User: An exposed isoleucine sits near the end of a helix, flanked by aspartates, in a BON domain-containing protein from Actinocrinis sp. How does this antibody Fv meet it?

Target sequence, possibly one domain of the protein: MNAISPTDDEIRRRVVDRVIDVGGEVLDVKVTRGAVRLRGRVGEPGEIALAGMLLRRVDGVDSVVAQFTLLDEVSEEPTRG

Starting Fv, numbered sequentially along each chain: VH: QVQLQQSGAELVKPGASVKLSCKASGYTFTSYFMYWVKQRPGQGLEWIGEIRPVYGTTNFNEKFKSKATLTVDKSSSTAYMQLSSLTSEDSAVYYCTRGRRSDYWGQGTLVTVSA VL: DIQMTQSPASLSVSVGETVTITCRASENIYYQLAWYQQKQGKSPQLLVYAGDILADGVPSRFSGSGSGTQYSLKINSLQSEDFGSYYCQHIGIRGSTFGGGTKLEIK

Reply: That is target Ile20, contacted by VH Arg100 and VL Gln32. Nearby, VH Arg101 pairs with target Asp17 and Asp21, while VL loops lie along the strand from Glu25 to Asp28. Antibody residues carry VH or VL here, and all others are the target's. Structures and outcomes alike are computed, not measured, and each variant is built on and compared with the best design so far.

User: Do VL Tyr30Phe, Tyr31Phe and Ile91Leu together increase binding, decrease it or leave it unchanged?

Reply: Predicted binding decreases. VL Tyr30 normally covers Val26 to Asp28 and hydrogen-bonds to the Leu27 backbone, VL Tyr31 rests on Arg12 and Val16, and VL Ile91 grazes Ile20. The variant has no reliable placement, and no single substitution can be blamed.

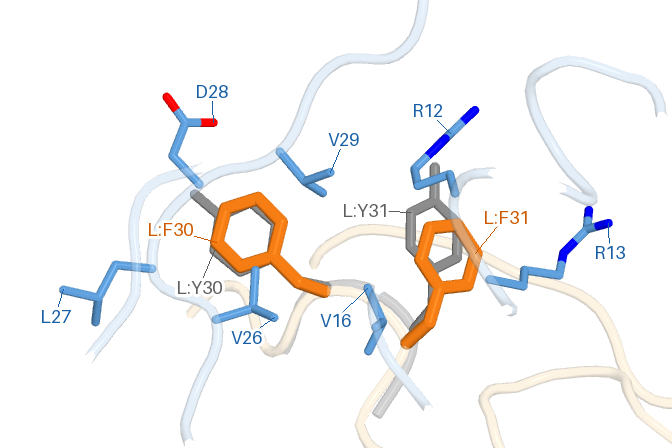
VL Tyr30Phe and Tyr31Phe near Arg12, Val16 and Leu27, with old side chains gray, new ones orange and target residues blue. Only one of the repeated predictions is pictured each time, with dashes for its possible hydrogen bonds; the discussion ignores those that don't recur across predictions.

User: Judge VH Arg101Tyr: does binding drop?

Reply: Yes, it is predicted to drop. The arginine in CDR-H3 forms salt bridges with Asp17 and Asp21. Tyrosine's contacts are uncertain, but a neutral ring probably cannot replace that charge pairing.

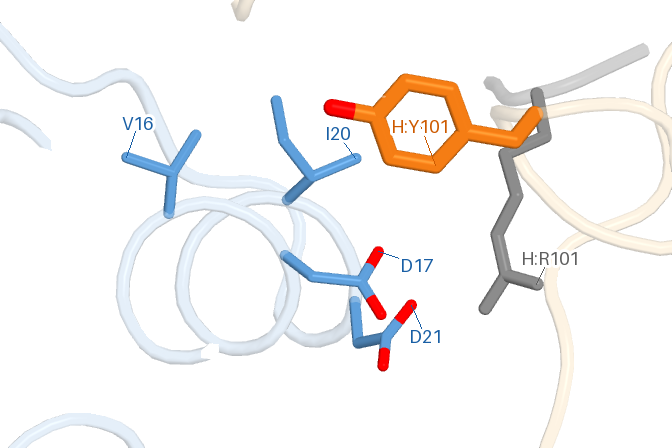
VH Arg101Tyr with Asp17, Ile20 and Asp21.

User: True or false: the VL Tyr30Lys variant binds less tightly.

Reply: True, far less tightly in the prediction. The complex becomes uncertain, perhaps because a flexible, charged chain covers Val26 and Leu27 less well than this CDR-L1 ring.

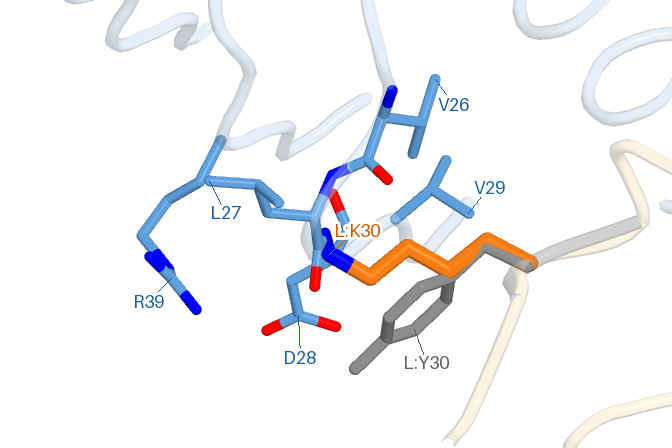
VL Tyr30Lys laid onto the earlier pose, beside Val26, Leu27 and Asp28.

User: Rate VH Phe33Leu and Asn59Trp with VL Gln32Tyr: helps, hurts or neutral?

Reply: The combination hurts predicted binding badly. Beforehand, VH Phe33 lies against Gly23, VH Asn59 has no lasting contact, and VL Gln32 touches Ile20 and hydrogen-bonds to the Val26 backbone. No dependable arrangement emerges afterwards. Tyrosine might crowd the strand, but the effects cannot be separated.

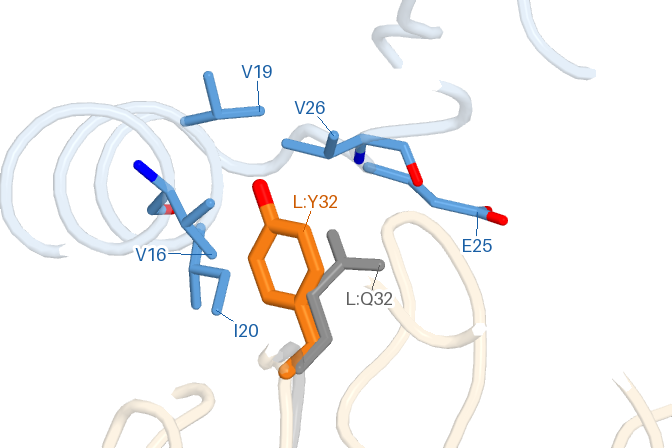
VL Gln32Tyr laid onto the earlier pose, near Ile20, Glu25 and Val26.

User: Does VL Asp52Glu outperform the best design so far?

Reply: No, it is predicted to underperform. The CDR-L2 aspartate forms salt bridges with Arg12 and Arg13. Glutamate keeps the charge, so its extra length may be the problem, though its placement is too uncertain to tell.

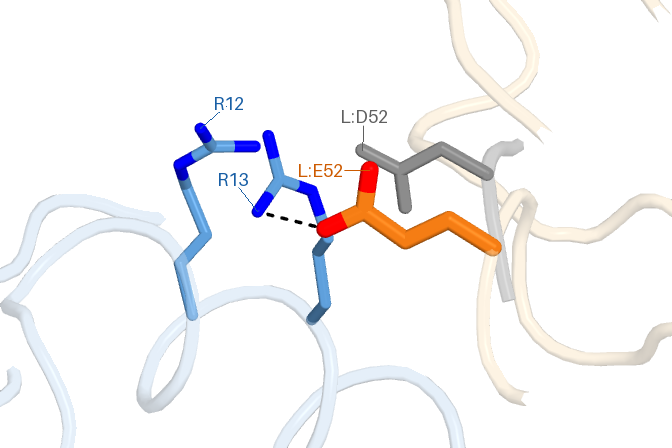
VL Asp52Glu with Arg12 and Arg13.

User: How would you classify the effect of VL Tyr30His?

Reply: Predicted binding is essentially unchanged. Histidine gives up the Asp28 contact but keeps those with Val26 and Leu27, including the backbone hydrogen bond. A smaller ring seems sufficient. With no gain from any variant yet, the starting design stays.

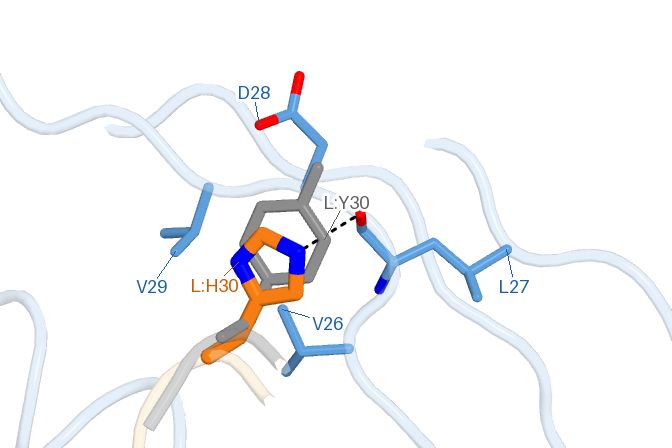
VL Tyr30His beside Val26, Leu27 and Asp28.

User: Does binding drop with VL Gln32Asn?

Reply: No, predicted binding climbs, and the substitution is kept. The shorter amide no longer rests on Ile20 and Val26, but retains the Val26 backbone hydrogen bond and adds one to Glu25.

The Fv also shifts. VH Arg101 and VL Tyr49 now reach Ile20, and that tyrosine hydrogen-bonds to Asp17. VH Tyr55 loosens from Glu44, and VH Arg100 loses its packing against Gly23 and its bond to the Gly24 backbone. The shorter side chain may let the Fv settle better against the helix.

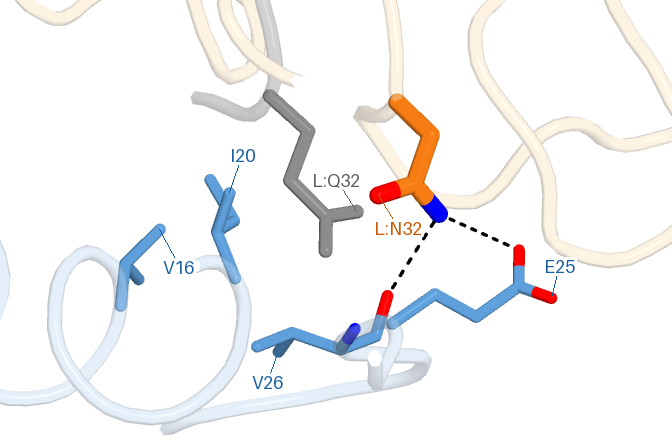
VL Gln32Asn with Ile20, Glu25 and Val26.

User: True or false: VH Arg52Phe with VL Tyr30Lys and Arg94Tyr weakens binding.

Reply: True, and the predicted loss is large. The substitutions remove the VH Arg52 salt bridge to Glu47, the VL Tyr30 ring on Leu27, and VL Arg94, which contacts Leu71 but sits near the like-charged Arg41. The new contacts are unresolved. The lysine has already done harm alone, so the others cannot be judged.

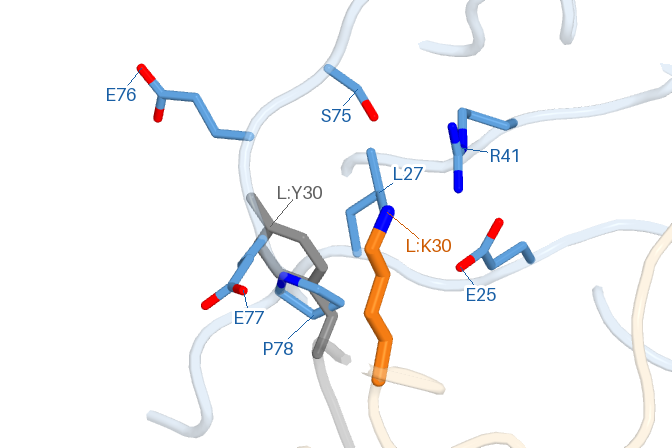
VL Tyr30Lys near Glu25, Leu27 and Arg41.

User: How does VH Tyr32Arg rate?

Reply: It helps predicted binding and is carried forward. The CDR-H1 tyrosine only brushes Asp21, whereas arginine lies against it and forms a salt bridge, plausibly because it adds both reach and opposite charge. Elsewhere, VL Ile93 trades contact with Gly24 for Gly43.

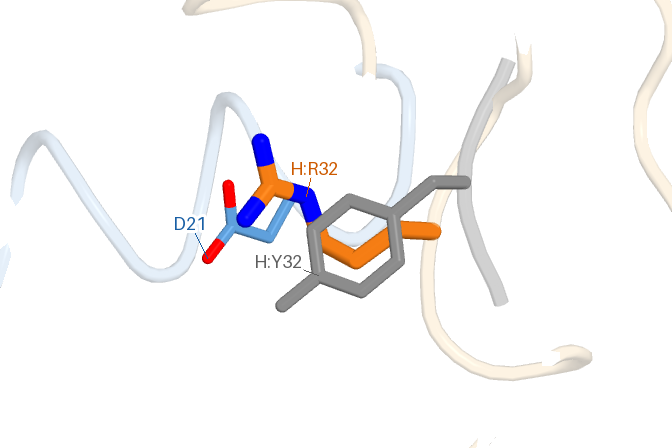
VH Tyr32Arg with Asp21.

User: Does VL Ala55Asn outperform that design?

Reply: No, they are predicted to perform alike. Neither side chain keeps contact with the target at this CDR-L2 position, so the amide probably lacks a partner. Alanine stays.

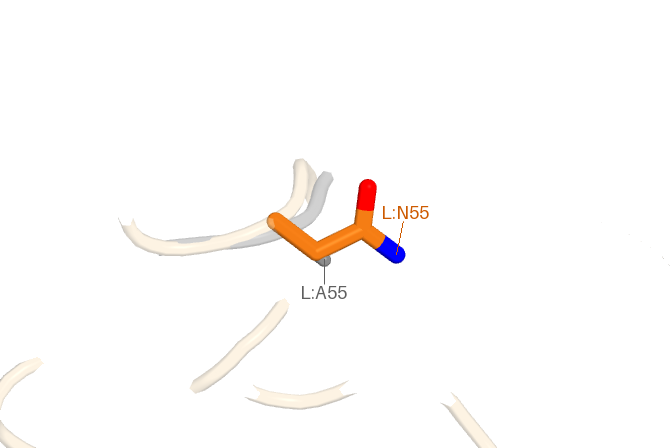
VL Ala55Asn, with no target residue close enough to draw.

User: Classify the effect of VL Tyr49Asn.

Reply: Predicted binding is sharply decreased. This framework tyrosine lies against Asp17 and Ile20 and hydrogen-bonds to the aspartate. The variant cannot be placed with confidence, but asparagine is probably too short and polar to do both jobs.

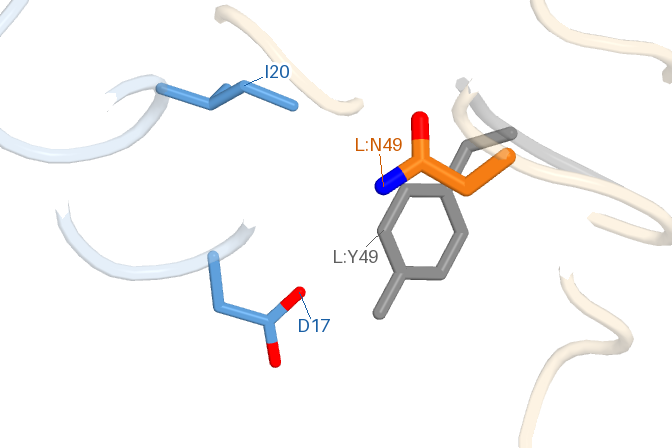
VL Tyr49Asn laid onto the earlier pose, near Asp17 and Ile20.

User: Judge VL Tyr30Lys in the current design: does binding drop?

Reply: Yes, the predicted drop is steep. Lysine touches Leu27 just as tyrosine does, so the contacts alone do not explain it. Losing the ring or placing positive charge near Arg41 could contribute.

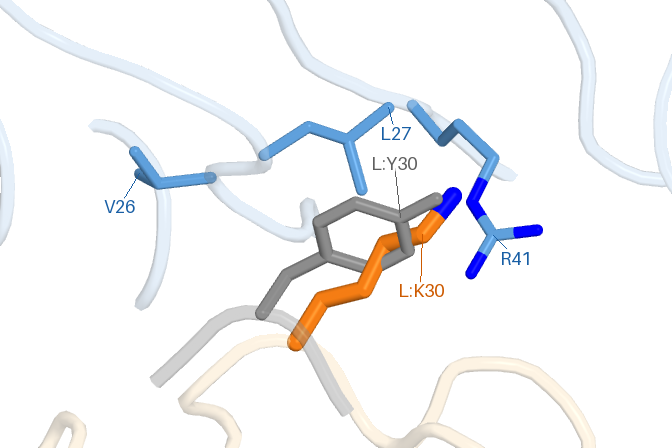
VL Tyr30Lys with Val26, Leu27 and Arg41.

User: True or false: VL Tyr31Met binds less tightly.

Reply: False; it is predicted to bind more tightly and becomes the best design so far. By now this CDR-L1 tyrosine merely skims Leu27, and methionine makes no persistent contact, so the contacts leave the gain unexplained.

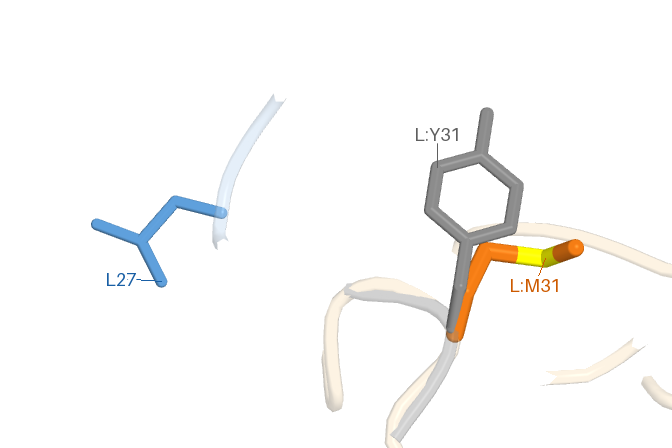
VL Tyr31Met near Leu27.

User: Do VH Tyr55Asn, VL Asn32Ser and VL Gly51Val together help or hurt?

Reply: They help in the prediction, and all are kept. VH position 55 loses its faint touch on Glu44. VL Ser32 gives up the Val26 backbone hydrogen bond and just reaches Glu25, while VL position 51 has no steady contact before or after. However, VL Met31 now settles against Val26, Leu27 and Asp28. That packing may explain the gain, though no one substitution can be credited.

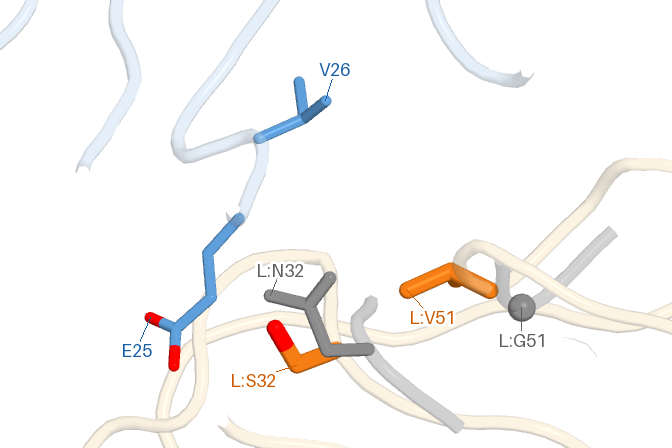
VL Asn32Ser and Gly51Val near Glu25 and Val26.

User: Does VL Tyr30Phe outperform the best design so far?

Reply: No, predicted binding is about equal, and tyrosine stays. Both rings lie against Leu27, suggesting the hydroxyl is dispensable here. VL Arg94 picks up contact with Val74 without evident benefit.

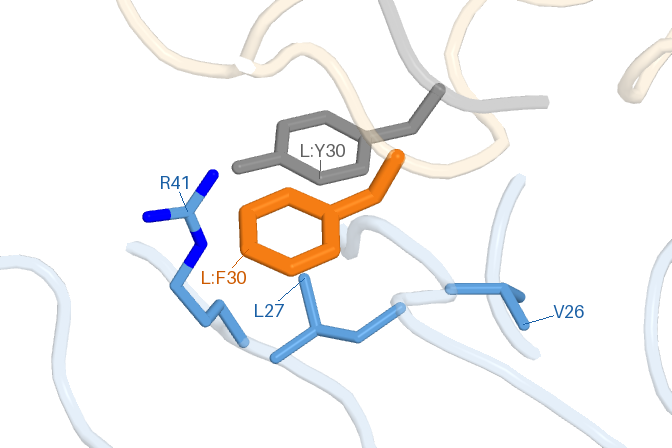
VL Tyr30Phe with Val26, Leu27 and Arg41.

User: Which design is best overall, and what does this target want?

Reply: The best carries VH Tyr32Arg and Tyr55Asn with VL Tyr31Met, Gln32Ser and Gly51Val. Its predicted binding is far better than the start's, and its interface is modelled with confidence.

Final sequences: VH: QVQLQQSGAELVKPGASVKLSCKASGYTFTSRFMYWVKQRPGQGLEWIGEIRPVNGTTNFNEKFKSKATLTVDKSSSTAYMQLSSLTSEDSAVYYCTRGRRSDYWGQGTLVTVSA VL: DIQMTQSPASLSVSVGETVTITCRASENIYMSLAWYQQKQGKSPQLLVYAVDILADGVPSRFSGSGSGTQYSLKINSLQSEDFGSYYCQHIGIRGSTFGGGTKLEIK

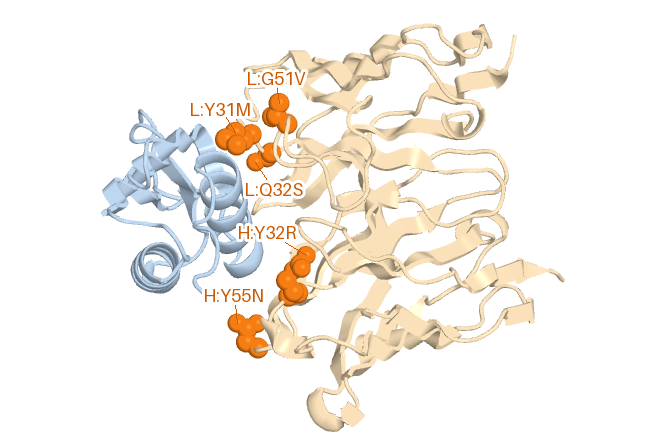
The final complex, with the target pale blue, the Fv pale orange and side chains that differ from the start as orange spheres.

The predictions favor matching the helix's charges: arginines at VH 32 and 101 for Asp21 and Asp17, and aspartate at VL 52 for Arg12. Between them, VL Tyr49 covers Ile20 and hydrogen-bonds to Asp17 and Arg13.

Along the strand, they favor a ring at VL 30 against Leu27, methionine at VL 31 over Val26 to Val29, and a short polar side chain at VL 32. VH Arg52 pairing with Glu47, VL Asp56 pairing with Arg13, and VL Ile93 against Glu25, Arg41 and Leu71 also support the modelled interface, though none is varied alone.

The substitutions they argue against are lysine at VL 30, asparagine at VL 49, tyrosine at VH 101 and even the conservative glutamate at VL 52.